# Nanobody variants against a bacterial addiction module toxin

The target is an addiction module toxin from bacteria, possibly a single domain of it: MYQVKFTSAFKKSYKRIKKRGLEMALLDEVIEKLRLGQTLEEKYRDHELKGNFVGFRECHIKPDWLLIYLIEDDILTLTLADTGSHADLFKM

The starting nanobody, numbered sequentially along its chain: QVQLQESGGGLVQAGGSLRLSCAASGNTSSINKMGWYRQAPGKEREFVAGILDVSTEYADSVKGRFTISRDNAKNTVYLQMNSLKPEDTAVYYCAALVLRRNQTYWGQGTQVTVSS

The two are predicted to dock like this:
Amino acid sequence: MYQVKFTSAFKKSYKRIKKRGLEMALLDEVIEKLRLGQTLEEKYRDHELKGNFVGFRECHIKPDWLLIYLIEDDILTLTLADTGSHADLFKM
Amino acid sequence: QVQLQESGGGLVQAGGSLRLSCAASGNTSSINKMGWYRQAPGKEREFVAGILDVSTEYADSVKGRFTISRDNAKNTVYLQMNSLKPEDTAVYYCAALVLRRNQTYWGQGTQVTVSS
Repeated sequence: MYQVKFTSAFKKSYKRIKKRGLEMALLDEVIEKLRLGQTLEEKYRDHELKGNFVGFRECHIKPDWLLIYLIEDDILTLTLADTGSHADLFKM
Repeated sequence: QVQLQESGGGLVQAGGSLRLSCAASGNTSSINKMGWYRQAPGKEREFVAGILDVSTEYADSVKGRFTISRDNAKNTVYLQMNSLKPEDTAVYYCAALVLRRNQTYWGQGTQVTVSS
């Protein structure tokens, strides 16, 4: 459905959380649902972001494991912007 | 598109204080994250402090001693550094991340030297 793109921030964060030993299959499952244009189940608490992140969305892989992403329907693109714990998201 | 300029570095005795400033110019409304990093000779650049909207986070080595803040009207981020130690000696870099452009912008850096 969507073409998937990754930011450099997402790639760095992905490596960090994988090295930490988190279950990456959980993140991959959510990414696939988003790629297919599926509505996320309520447990993921998917929502719009505001302020400095206006236009982006956030969902929870787990309570303290976030995925920040952007959907651009006009170009059918899903951009994976960042991931990790709330503390991880302060890093660049 | 985004330019960052640090200031406020210098030489200070252990136990002293400094306040760093980072003025952002250009397309500043697109910035998602801002923060401070530092790099000592022969070491990798390391995270010091970050600010997301109103939330802040610090490296463990500086918690309780350093404070990051922002003045949105001036597009400026500050790092108040108290109780400085020789181990804090480094070049301090301001950073800004614009996710929509997949781009991190860095300042030129400002030297902080803490003498014992």

All structures and binding outcomes here come from prediction, and none has been measured.

## CDR3 beside target S8

The first mutation is N102D. Binder N102 rests against target T7 and hydrogen bonds to target S8, including its backbone. With N102D, the nanobody is likely a better binder than the starting design, and it becomes the running best. D102 keeps the hydrogen bonds and also fits against S8. Because S8 begins a helix, a negative charge may suit the backbone NH groups exposed there.

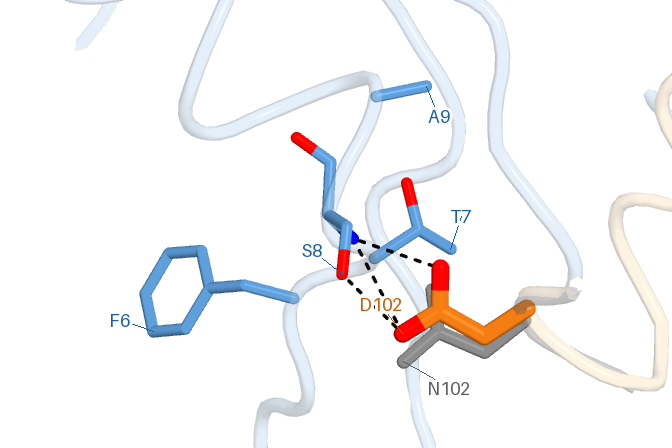
N102D near target T7, S8 and A9, with the old side chain in gray, the new one in orange and target residues in blue. Each close-up shows one of several predicted models, with close polar atoms joined by dashes; the discussion ignores those that don't recur across predictions.

## The surface around target F53, F90 and M92

The next variant combines L52P, D53T and L99I. In CDR2, binder L52 lies against target F53, L89 and F90, while binder D53 grazes target N52. In CDR3, L99 meets target F53, F56 and A81. All told, the variant is predicted to bind much more weakly, and it cannot be placed reliably on the target. Proline may distort CDR2 and isoleucine may fit poorly, but their effects cannot be separated.

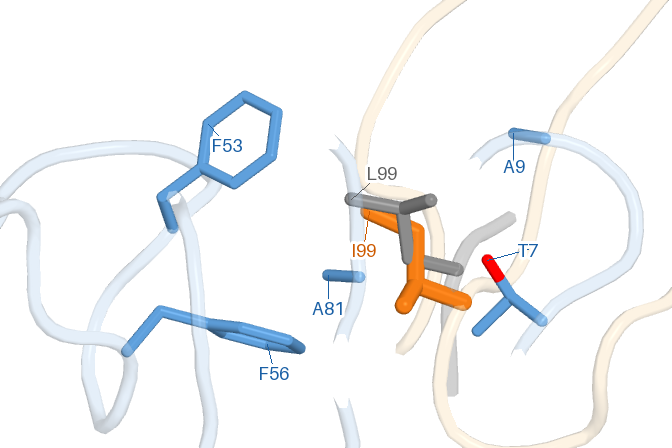
L99I with target F53, F56 and A81.

I31V shortens a CDR1 side chain that only brushes target N52. Predicted affinity stays about level, and the running best keeps I31. Valine makes the same marginal contact, so the missing methyl group probably contributes little.

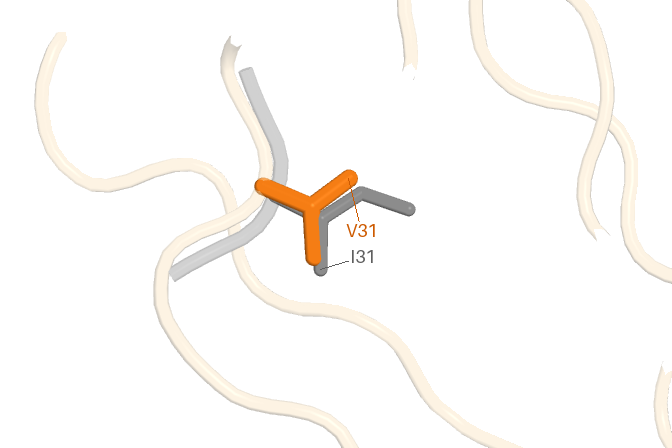
I31V, with no target residue close enough to be drawn.

I31N and L97K alter that same peripheral residue and a CDR3 leucine that lies against target M92. The result is likely a far poorer binder than the running best, with no dependable docked structure. A charge beside methionine could spoil a hydrophobic contact, though the polar residue at 31 may share the blame.

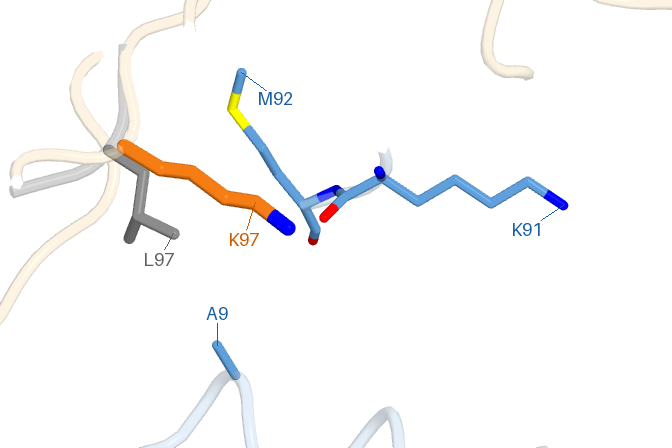
L97K near target K91 and M92, with the variant overlaid on the earlier design's pose.

N32L comes paired with G50P. Binder N32 hydrogen bonds to the backbone of target N52 and leans on target F53, while binder G50 skims target F90. This variant is expected to bind far more weakly, and its placement is uncertain. Leucine cannot supply a side-chain hydrogen bond, and proline restricts a backbone that glycine leaves flexible. Either could matter.

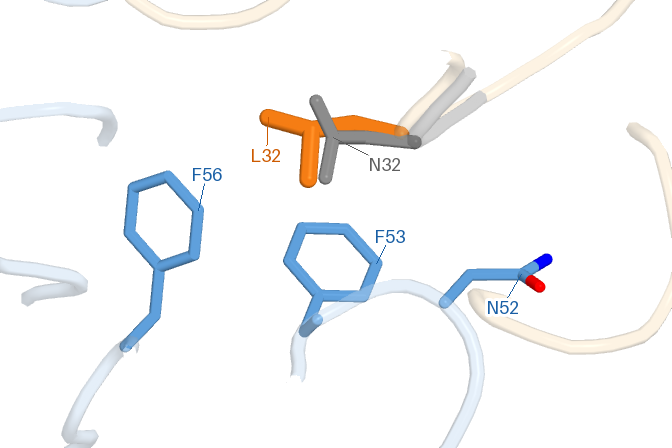
N32L beside target N52, F53 and F56, superimposed on the earlier design's pose.

A95S adds a hydroxyl to a small binder residue at the base of CDR3 that touches target M92. It brings a loss of predicted affinity and is dropped. Serine still reaches M92, so the contacts alone do not explain the loss. One possibility is that the hydroxyl sits in nonpolar surroundings without a hydrogen-bond partner.

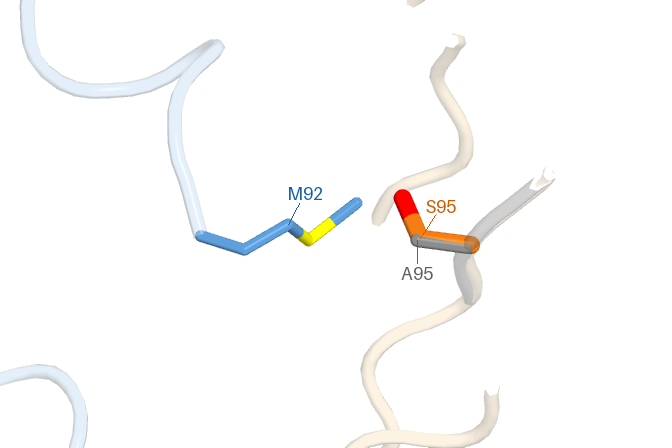
A95S next to target M92.

N32S, G35D and L99H change three binder residues: N32 at target N52 and F53, G35 at the edge of target M92, and L99 against target F53, F56 and A81. The combination is likely a much poorer binder, and no trustworthy complex emerges. Serine may be too short for the hydrogen bond, aspartate may crowd M92, and histidine may be too polar for the phenylalanines.

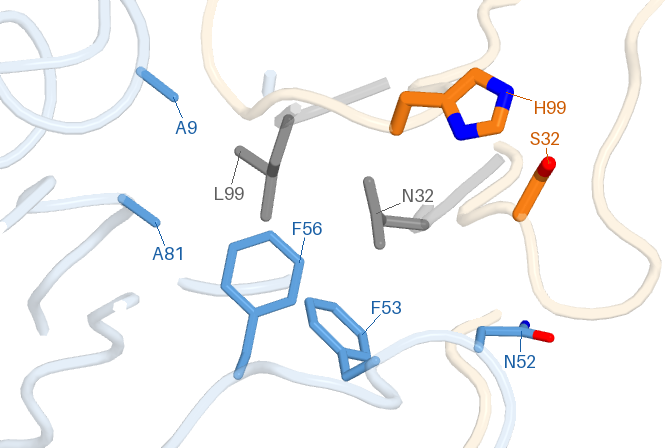
L99H and N32S around target N52, F53, F56 and A81, with the variant laid over the earlier design's pose.

K33L and R100E replace two basic residues. Binder K33 forms a salt bridge with target D82, hydrogen bonds to the backbone of target L89 and K91, and touches L89 and M92. Binder R100 lies along target F56 and L70. In the prediction, the variant binds far more weakly and lacks a well-defined position. Leucine can reproduce none of lysine's polar bonds, a plausible cause, although the charge reversal at 100 is not tested separately.

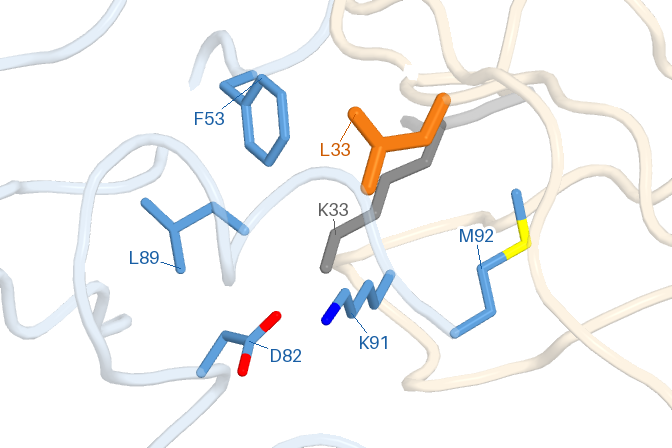
K33L among target F53, D82, L89, K91 and M92, overlaid on the earlier design's pose.

Another variant joins N32L, G50S and L99N. These replace the binder's hydrogen-bond partner for target N52, the glycine near target F90, and the leucine against target F53, F56 and A81. Predicted affinity falls sharply, and the model finds no convincing way to dock it. The chemistry appears mismatched at two sites, with a nonpolar group where a hydrogen bond was and an amide against aromatic rings.

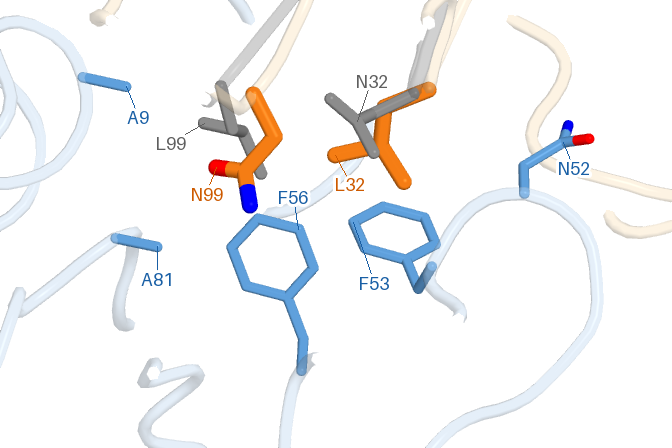
L99N and N32L near target N52, F53, F56 and A81, placed on the earlier design's pose.

L52F and L97P replace the binder leucines that meet target F53, L89 and F90 on one side and target M92 on the other. This is likely a far poorer binder than the running best, again without a reliable placement. The ring may be too bulky at 52, or proline may disrupt the strand leading into CDR3.

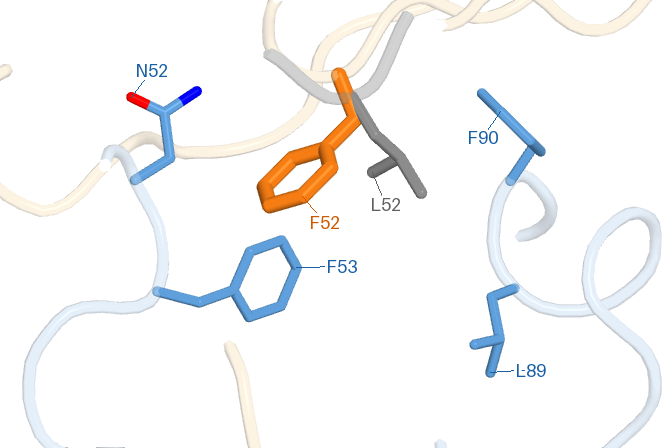
L52F with target N52, F53, L89 and F90, superimposed on the earlier design's pose.

## CDR2 and the neighboring loops

D53K, on its own, reverses the charge of a binder residue that makes only glancing contact with target N52. The variant is predicted to bind much more weakly, and its position on the target is unresolved. So faint an original contact does not explain a loss this large. The running best still carries only N102D.

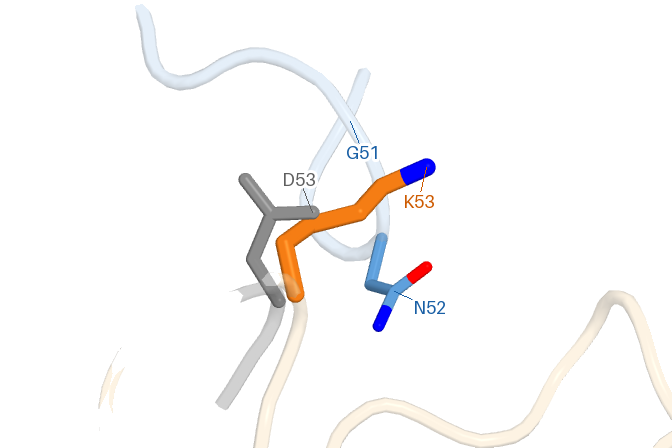
D53K near target G51 and N52, overlaid on the earlier design's pose.

T56V and L99F change a CDR2 residue at the fringe of target F90 and the CDR3 leucine against target F53, F56 and A81. The pair gives a gain in predicted affinity, and both mutations enter the running best. Binder F99 keeps the leucine's partners and extends to target D82, while V56 remains peripheral and K33 loses its nonpolar contact with target L89. The larger ring plausibly fills the aromatic patch better, though a contribution from valine cannot be excluded.

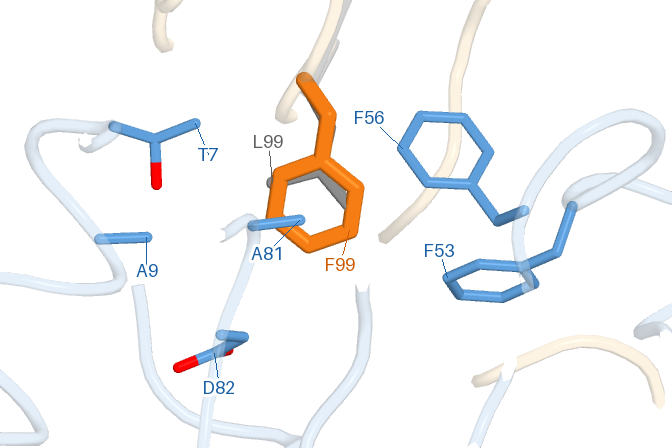
L99F with target F53, F56, A81 and D82.

On this background, D53K is tried with T104L. Binder D53 now grazes target G51 and N52, and binder T104 touches target M92. The variant is likely a far poorer binder than the running best and is not kept. The nanobody shifts on the target, and neither new residue holds a consistent contact. Binder F99 picks up target I68, while R100 loses target L70. The altered arrangement may be less favorable, but it is unclear which mutation drives it.

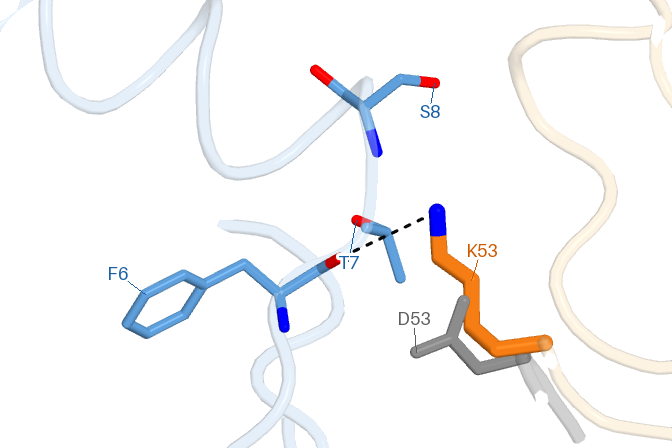
D53K with target F6, T7 and S8, showing the old binder laid onto the new pose.

I51L, D53K and S55Q all fall in CDR2. Binder I51 hardly reaches target F90, D53 brushes target G51 and N52, and S55 rests against F90. All told, this variant is predicted to bind more strongly, and it becomes the running best. K53 now lies along target L49 and F53 and forms a salt bridge with target E58. L51 stays marginal, and Q55 keeps the F90 contact. The salt bridge is an attractive explanation, but D53K also appears in two much weaker predicted binders. Any benefit therefore seems to depend on the surrounding residues, perhaps because they position the lysine.

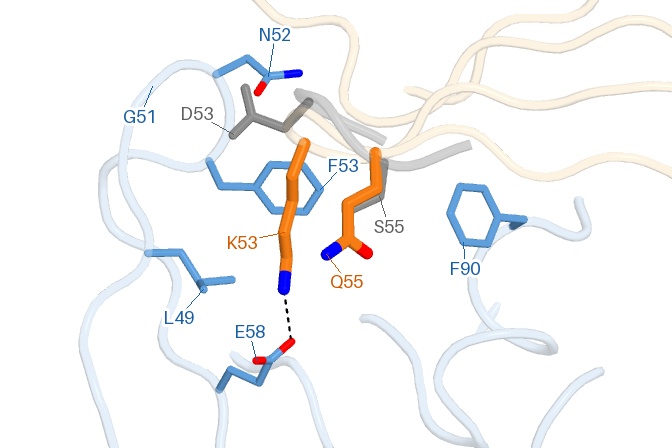
D53K and S55Q with target L49, F53, E58 and F90.

L52R, V56F and E57D also alter CDR2. Binder L52 sits against target F53, L89 and F90, V56 skirts F90, and E57 lies against it. Predicted affinity drops steeply, with no credible docked arrangement. Arginine in a hydrophobic cluster is the most obvious suspect, although the bulkier residue at 56 and the shorter one at 57 could contribute.

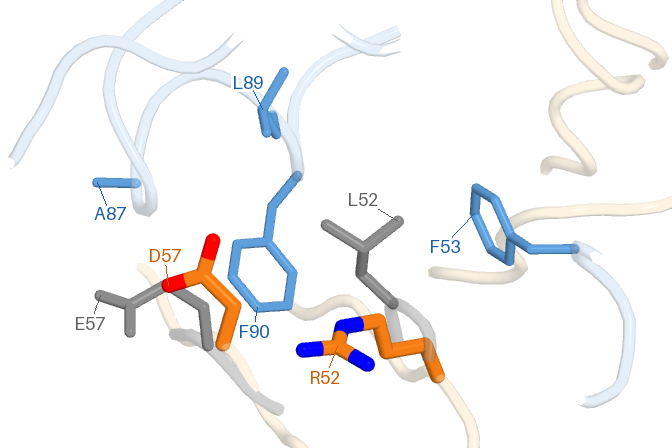
L52R and E57D near target F53, A87, L89 and F90, superimposed on the earlier design's pose.

Q55S, V56T and F99L restore three starting residues. Binder Q55 contacts target F90, V56 is at its margin, and F99 spans target F53, F56, A81 and D82. The result is likely a far poorer binder, so the running best stands. S55 and T56 keep similar contacts, and L99 no longer reaches D82. That small difference hardly accounts for the size of the loss. It may be that K53 needs support from one or more of the replaced residues, which would fit its poor showing alone.

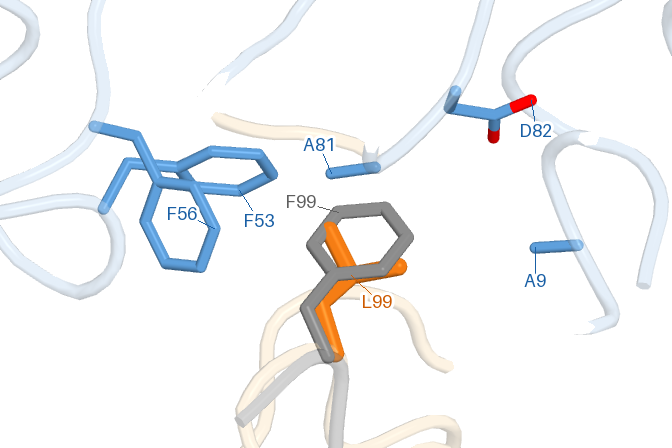
F99L beside target F53, F56, A81 and D82.

N32E, K33L and V56I change two CDR1 residues and one in CDR2. Binder N32 hydrogen bonds to target N52 and touches target F53. Binder K33 bonds to target D82 and the backbone of L89 and K91, and V56 is barely within reach of target F90. The variant is expected to bind far more weakly and cannot be positioned with confidence. Losing CDR1's polar bonds seems a likelier cause than the conservative change at 56.

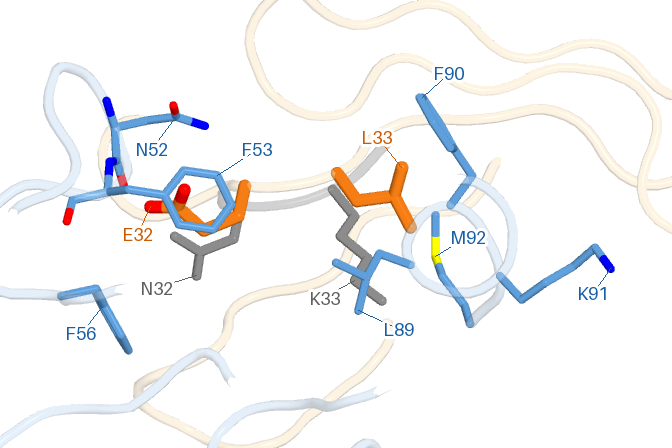
K33L and N32E near target N52, F53, L89, K91 and M92, overlaid on the earlier design's pose.

## The overall best design

The best design carries I51L, D53K, S55Q, T56V, L99F and N102D. It is predicted to bind far better than the starting nanobody, and its interface is modelled with confidence.

Its sequence is: QVQLQESGGGLVQAGGSLRLSCAASGNTSSINKMGWYRQAPGKEREFVAGLLKVQVEYADSVKGRFTISRDNAKNTVYLQMNSLKPEDTAVYYCAALVFRRDQTYWGQGTQVTVSS

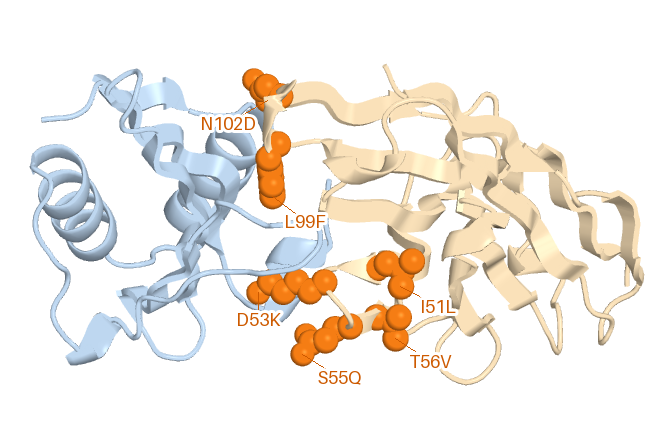
The final complex, with the target in pale blue, the binder in pale orange and side chains that differ from the start as orange spheres.

## What this target wants from a binder

The predictions favor hydrophobic cover for target F53, F56, L89, F90 and M92. Binder F99 supplies a ring against F53 and F56, and binder L52 fits among F53, L89 and F90. Binder F47, Q55 and E57 also surround F90, while R100 lies along target F56 and L70. Target M92 is met by binder A95 and L97, with alanine preferred to serine at 95.

Around these contacts, the predictions favor well-placed polar groups. Binder K33 pairs with target D82 and the backbone of L89 and K91. Binder N32, Y37 and R100 hydrogen bond to the backbone of target N52, M92 and V54, respectively. Aspartate is preferred to asparagine at binder position 102, beside target S8. Lysine at binder position 53 can reach target E58, but it is favored only in the design that also has L51, Q55, V56 and F99. Binder position 31 tolerates valine.

The changes to avoid are replacing binder N32 or K33, putting polar or charged residues at 52, 97 or 99, and introducing proline at 50, 52 or 97. Each occurs only alongside other mutations, so these warnings are less certain than the single-mutation results.